User: The target is B5T-overexpressed gene protein.

Target sequence: MASPSKAVIVPGNGGGDVATHGWYGWVKKQLEQIPGFQCLAKNMPDPITARESIWLPFMETELQCDEKTIIIGHSSGAIAAMRYAEMHRVYAIVLVSAYTSDLGDENERASGYFSRPWQWEKIKANCPHIVQFGSADDPFLPWKEQQEVADRLEAKLYKFTDRGHFQNTEFHELISVVKSLLKVPA

Starting minibinder: SNMRKLLKQLLRIHRDDPRAVDLIRRALDSMDKRSIRAVYDYMRGNGMLTYMEIRIFERFLAQ

Here is the predicted structure of the unmutated complex.
């Protein structure tokens, strides 16, 4: 697999402007300083429900996620990244605050991502590098589900106890991971 | 608890709002319904909560 040429940030649902919310803009600016490397972060359509029938085509057509792309997905964006990787070859997925169920929530159920089993082996077959950031003190996501993702995908898991839902404004560990991925052949 | 985790997260997010900080710190100290409802009323009344945050508050306060 060729070296990655870009990263794409897929935000969490309901967070507002991707340019100013959380760490998204900060990470984009850091990664754009890497010569020959592009970083895209666009406001997603259907931003509250994040329906897979809308987000997955957008990732393919508007974000052009391909085999040279590192997809950085946060929360709903992590879920979208995993479903995308079931069907498409990508260089890497970097999952932040990933989970596996609709959490008993009608909006999560309506998104469509949780209506069928996860195809864990297809994700691994399509994606040679899987990294995950999770925090045990996330108020929305049970640790059991975050651990399940890491176990099933055999992700390189970075576990925290004090990062909540990763709504921080700087994310140095993520930058370090992406730079490390740029040095590793596929 | 999910409520305690949420209060700690809200404290970090709203650290520059002295009223929110005071209410959240009181709620973290006691974890009683009265103090948590005070946080909820203030923050919901000011449009400061997402739907998921509202659910955590309402689940706690309904117990």
């Amino acid at each position: 697999m060729a070296s990655p040429s870009k990263a794409v940030i897929v935000p969490g649902n309901g967070g507002g402007d991707v340019a100013t919310h959380g760490w998204y803009g900060w990470v984009k600016k850091q990664l754009e300083q890497i010569p020959g490397f592009q970083c895209l972060a666009k406001n997603m359509p259907d931003p509250i429900t994040a329906r897979e029938s809308i987000w997955l085509p957008f990732m393919e057509t508007e974000l052009q996620c391909d085999e040279k792309t590192i997809i950085i997905g946060h929360s709903s964006g992590a879920i979208a990244a995993m479903r995308y990787a079931e069907m498409h070859r990508v260089y890497a997925i970097v999952l932040v605050s990933a989970y596996t169920s609709d959490l008993g929530d009608e909006n999560e159920r309506a998104s469509g991502y949780f209506s069928r089993p996860w195809q864990w082996e297809k994700i691994k077959a399509n994606c040679p590098h899987i990294v995950q950031f999770g925090s045990a003190d996330d108020p929305f996501l049970p640790w059991k589900e975050q651990q399940e993702v890491a176990d099933r995908l055999e992700a390189k898991l970075y576990k925290f106890t004090d990062r909540g839902h990763f709504q921080n404004t700087e994310f140095h560990e993520l930058i370090s991971v992406v730079k490390s991925l740029l040095k590793v052949p596929a | 608890s999910n409520m305690r985790k949420l209060l700690k997260q809200l404290l970090r997010i709203h650290r520059d709002d002295p009223r929110a900080v005071d209410l959240i710190r009181r709620a973290l100290d006691s974890m009683d319904k009265r103090s948590i409802r005070a946080v909820y009323d203030y923050m919901r009344g000011n449009g400061m909560l997402t739907y998921m945050e509202i659910r955590i508050f309402e689940r706690f306060l309904a117990q």

Expert: Every structure and binding outcome here comes from prediction, not measurement.

User: What does Lys5Arg do in the binder's first helix?

Expert: It is expected to hurt. Lys5 hydrogen-bonds to the backbone of target Ala136 and rests against Asp137 and Pro139. Arginine keeps the charge, but the model cannot place this variant reliably. The starting design remains the baseline.

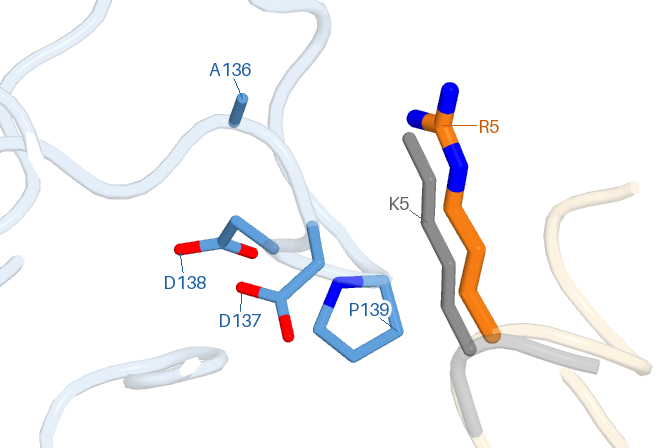
Lys5Arg near target Ala136, Asp137 and Pro139, with the old side chain gray, the new one orange and target residues blue. Dashes in these pictures mark polar contacts in a single prediction; the text follows the consensus of the predictions, so the two can differ.

User: And Lys5Arg together with Tyr51Ser?

Expert: The pair underperforms in silico, with no dependable placement. Tyr51, in helix 4, hydrogen-bonds to target Asn107 and Glu108. Serine may be too short to do so, but Lys5Arg is already unfavorable alone.

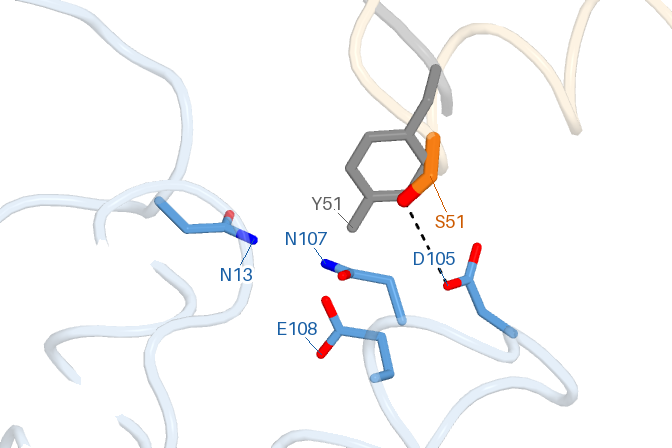
Tyr51Ser near target Asn107 and Glu108.

User: What about Asn2Leu, in helix 1?

Expert: A predicted loss. Asn2 only grazes target Pro139, and the variant's position is uncertain, so the contacts offer no explanation.

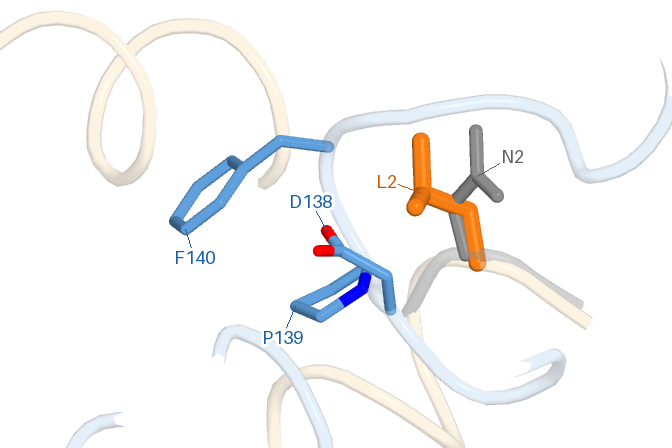
Asn2Leu overlaid on the baseline pose, near target Pro139 and Phe140.

User: How does Met52Trp fare in helix 4?

Expert: It is expected to help and becomes the baseline. Methionine contacts only target Phe140. Tryptophan keeps that contact, reaches target Leu103 and Glu108, and hydrogen-bonds to Asn13. Its broad ring and NH donor plausibly suit this partly greasy, partly polar site. The binder meanwhile loses the Lys5 bond to target Ala136, the Tyr51 bond to Asn107 and Arg55's packing against Asp105, while Tyr51 picks up target Ile48.

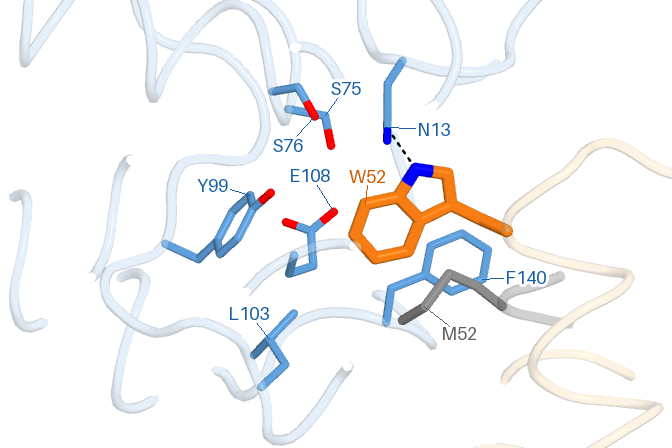
Met52Trp among target Asn13, Leu103, Glu108 and Phe140.

User: On that baseline, what does Asn2Glu do?

Expert: The design is far less likely to bind, by the model. No trustworthy arrangement emerges, and Asn2's faint contact with target Pro139 does not account for the drop.

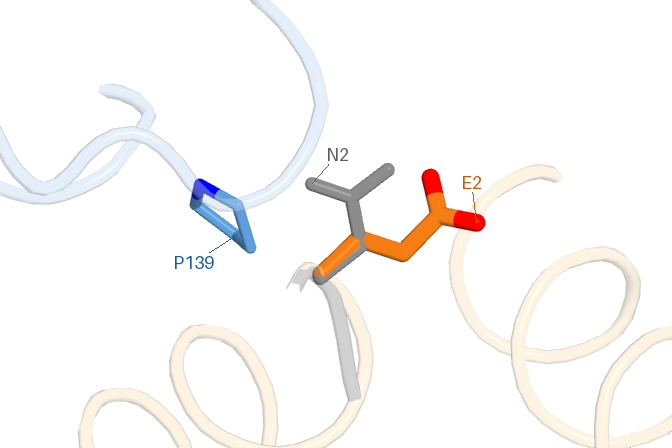
Asn2Glu overlaid on the baseline pose, beside target Pro139.

User: And Gln9Ile, in helix 1?

Expert: A large predicted loss. Gln9 lies against target Pro139 and hydrogen-bonds to Gln167 and the His165 backbone. Isoleucine's side chain cannot form such bonds, which may be why the variant finds no clear seat.

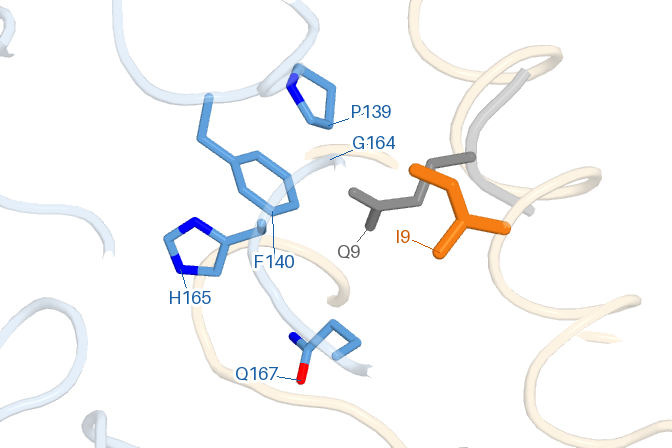
Gln9Ile near target Pro139, His165 and Gln167.

User: What happens with Lys5Asn?

Expert: It outperforms the baseline in silico and is carried forward. Asparagine touches target Asp137 and Pro139, as lysine does. Elsewhere, binder Tyr51 trades its contact with target Ile48 for hydrogen bonds to Asn107 and Glu108, and binder Arg55 again meets target Asp105. The shorter side chain may let helix 4 settle differently.

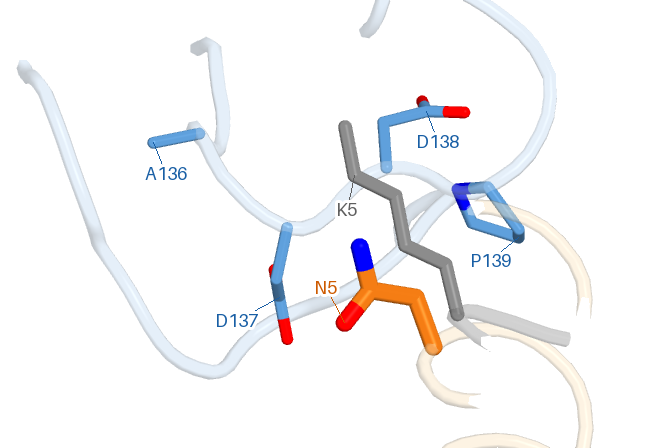
Lys5Asn beside target Asp137 and Pro139.

User: What about Lys8Arg, also in helix 1?

Expert: This substitution is expected to hurt. Neither side chain holds a lasting contact with the target, yet binder Tyr51 loses its bond to target Glu108, and binder Arg55 its packing against Asp105. The effect seems indirect.

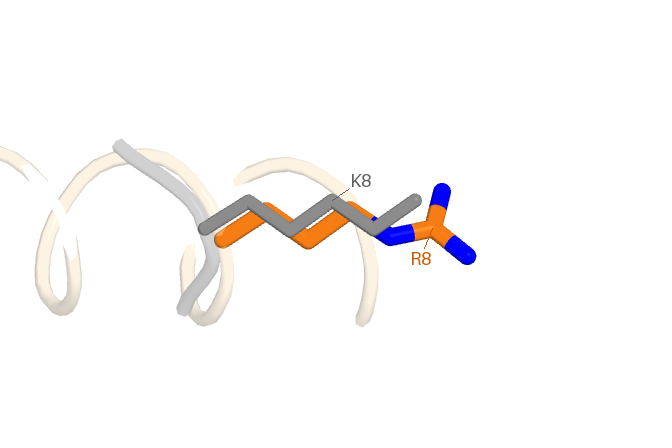
Lys8Arg, with no target residue near enough to draw.

User: How does Trp52Ile do?

Expert: It underperforms badly in silico. Trp52 now hydrogen-bonds to target Asn13 and nestles among Tyr99, Leu103, Glu108, Phe140 and Leu141. Isoleucine has neither the donor nor the reach, a possible cause, though the variant's own contacts are unresolved.

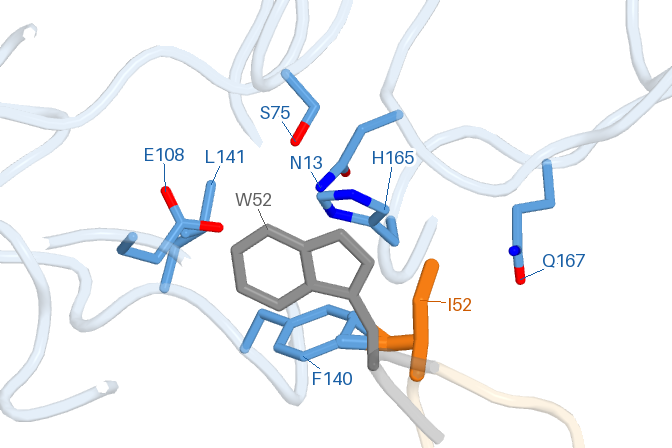
Trp52Ile among target Asn13, Glu108, Phe140 and Leu141.

User: This round pairs Asn2Ile with Leu6Asp. What happens?

Expert: A large predicted loss, with no reliable complex. Asn2 merely brushes target Pro139, whereas Leu6, in the same helix, sits against Pro139 and Phe140. A charge on that nonpolar patch is probably costly, but neither substitution is isolated.

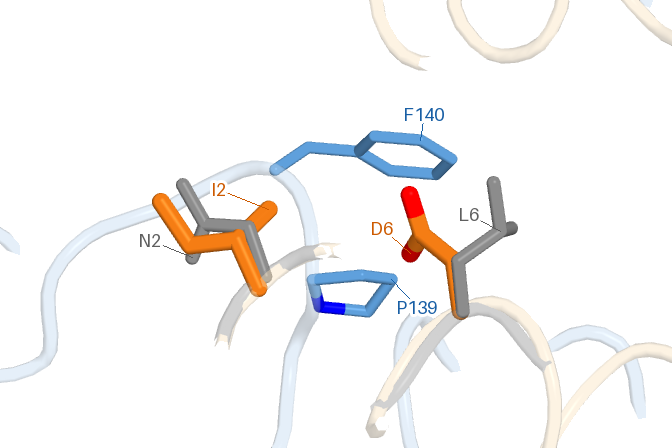
Asn2Ile and Leu6Asp overlaid on the baseline pose, near target Pro139 and Phe140.

User: And Asn2Asp with Trp52Asn?

Expert: By the model, this pair is much less likely to bind, and its placement is unclear. It removes the ring contacting target Tyr99, Leu103 and Phe140 and puts an acid at a position near Pro139. Either change could be responsible.

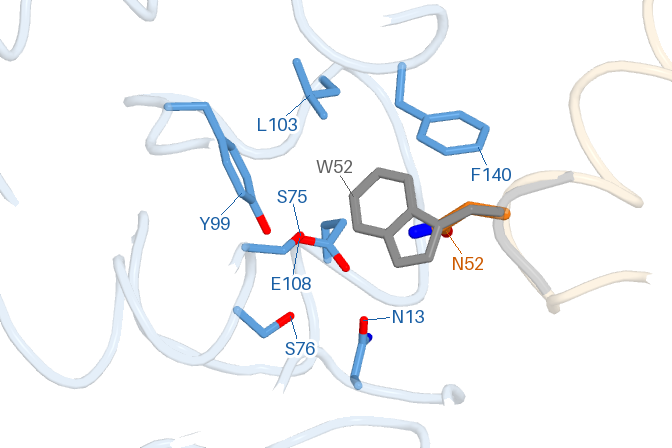
Trp52Asn overlaid on the baseline pose, among target Asn13, Tyr99, Leu103 and Phe140.

User: What does Gln9Asn do?

Expert: It is expected to hurt greatly, and the binder has no settled position. Asparagine keeps the amide but is one carbon shorter. Together with Gln9Ile, this suggests that bonding to target Gln167 and the His165 backbone takes both polarity and length.

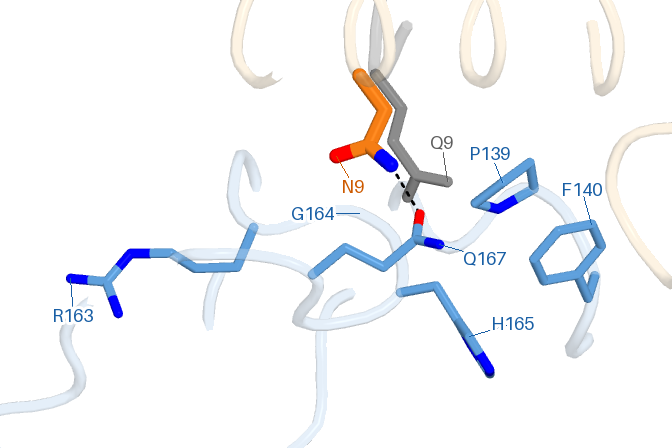
Gln9Asn near target Pro139, His165 and Gln167.

User: What about Ile13Val in helix 1 with Ile56Phe in helix 4?

Expert: A large predicted gain, and the pair joins the baseline. Each position keeps its target partner, Gln167 for Val13 and Phe140 for Phe56. Binder Tyr51 gains a backbone-to-backbone hydrogen bond with target Gly14 and loses its bond to Glu108. Binder Asn2 now rests on target Pro139, while binder Gln9 leaves that proline and touches Gln167 without bonding to it. An aromatic pairing with Phe140 may contribute, but neither substitution can be credited alone.

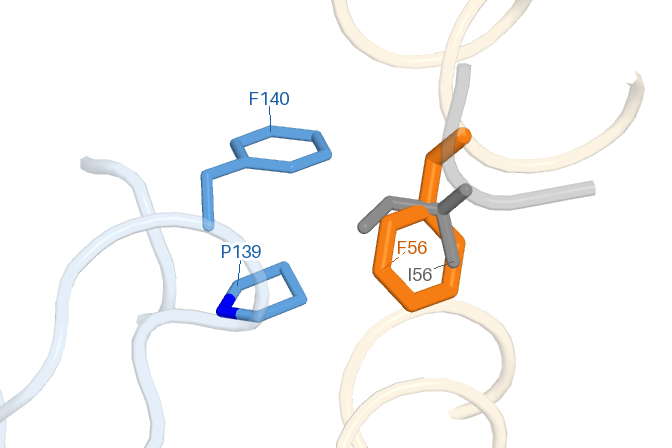
Ile56Phe beside target Pro139 and Phe140.

User: How do Asn5Leu and Trp52Lys fare together?

Expert: They underperform in silico. Leu5 retains the contacts with target Asp137 and Pro139. Lys52 still bonds to target Asn13 and touches Phe140, adding His165 and a salt bridge to Glu108, but gives up Tyr99, Leu103 and Leu141. Binder Asn2 and Gln9 also shift their packing, so the cause is hard to assign.

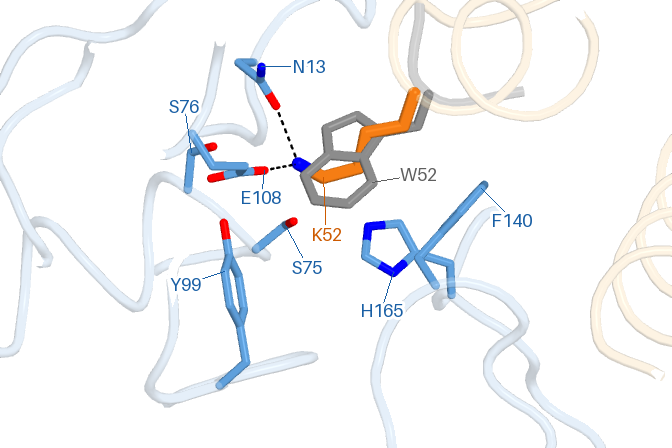
Trp52Lys among target Asn13, Glu108, Phe140 and His165.

User: And Trp52His with Glu53Asp?

Expert: These are expected to hurt considerably. His52 hydrogen-bonds to both the side chain and backbone of target Asn13, but its packing shrinks to Phe140. Binder position 53 only skims the target with either acid. Lost packing may matter, as may aspartate's poorer fit to a helix.

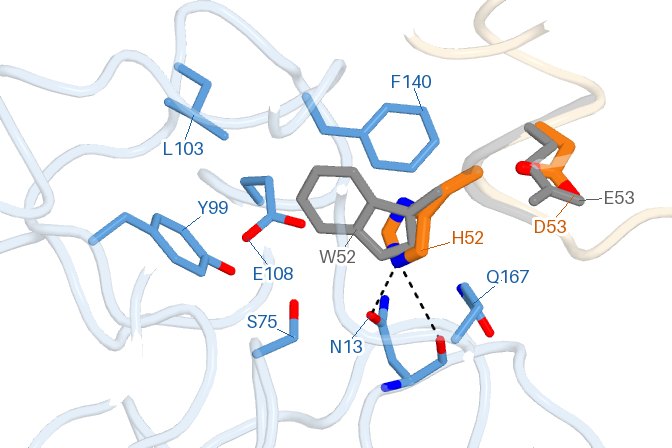
Trp52His and Glu53Asp near target Asn13, Phe140 and Gln167.

User: What about Trp52Ser with Arg55Tyr?

Expert: The predicted loss is large. Ser52 touches only target Phe140 and lacks the Asn13 bond. Tyr55 leans on target Asp105 in place of arginine's salt bridges to Asp105 and Glu106, and binder Arg59 loses its bridge to Asp105 too. This acidic patch probably prefers positive charge, though the two effects cannot be separated.

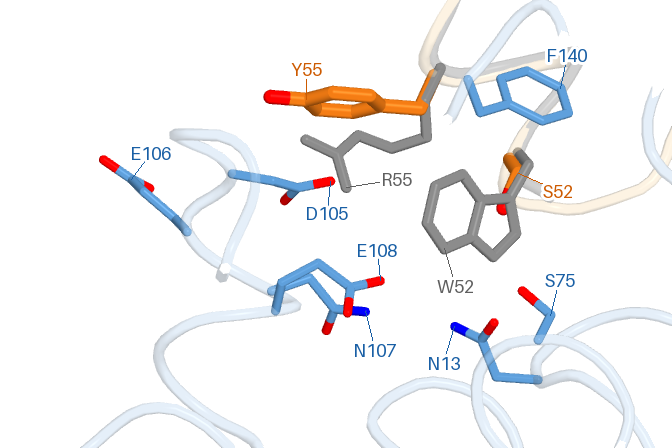
Trp52Ser and Arg55Tyr near target Asn13, Asp105, Glu106 and Phe140.

User: What does Trp52Asn do alongside Ile54Thr?

Expert: Predicted binding is about unchanged, and the baseline stays. Asn52 keeps a hydrogen bond to target Asn13 but packs only against Phe140, while binder position 54 makes no consistent contact either way. The contacts do not explain why losing so much packing is tolerated here, so a large ring cannot be called essential.

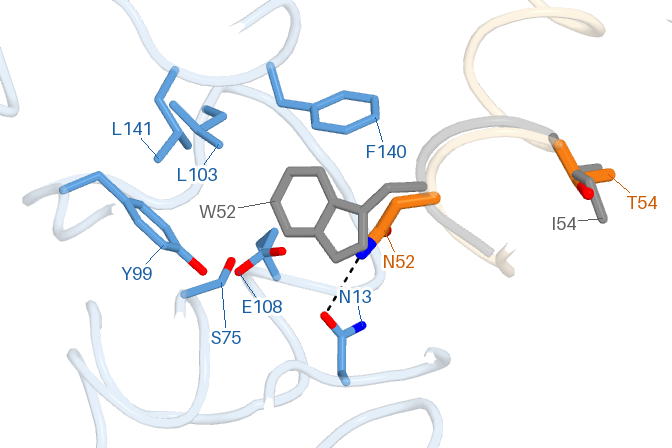
Trp52Asn and Ile54Thr, with target Asn13, Tyr99, Leu103 and Phe140.

User: Which design comes out best, and what does this target want?

Expert: The best carries Lys5Asn, Ile13Val, Met52Trp and Ile56Phe. It far outperforms the start in silico and has a confidently predicted interface.

Final sequence: SNMRNLLKQLLRVHRDDPRAVDLIRRALDSMDKRSIRAVYDYMRGNGMLTYWEIRFFERFLAQ

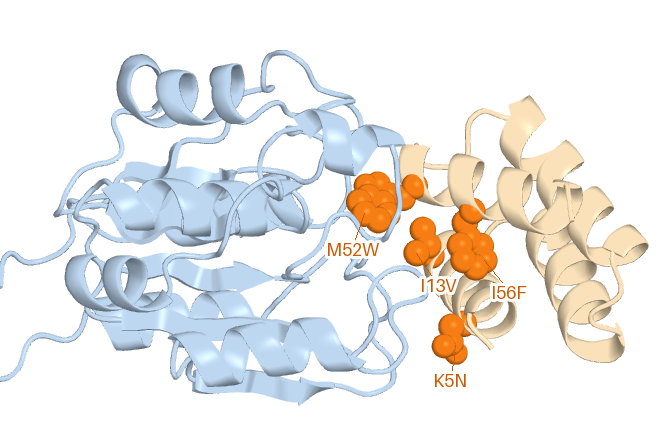
The whole final complex, with the target pale blue, the binder pale orange and side chains that differ from the start as orange spheres.

The predictions favor a binder that engages the target's Asp137 to Leu141 loop with two helices. In helix 1, they favor asparagine at positions 2 and 5 and nonpolar Leu6 around target Pro139, with the long amide of Gln9 reaching the His165 backbone. Binder Arg12 adds a salt bridge to target Asp137 and a bond to the Asp162 backbone, and binder Val13 meets target Gln167.

In helix 4, they favor tryptophan at 52, which bonds to target Asn13 while contacting Tyr99, Leu103, Glu108, Phe140 and Leu141, although Asn52 paired with Thr54 does about as well. Binder Tyr51 engages target Gly14, Ile48 and Asn107. Aromatic Phe56, favored together with Val13, covers target Phe140, and the binder's positive Arg55 and Arg59 face the target's acidic Asp105 and Glu106 patch.

The predictions argue against shortening Gln9 or making it nonpolar, leucine or glutamate at 2, arginine at 5 or 8, and isoleucine at 52. Less certainly, since they appear only in pairs, they also disfavor an acid at 6, tyrosine at 55, and lysine, histidine or serine at 52.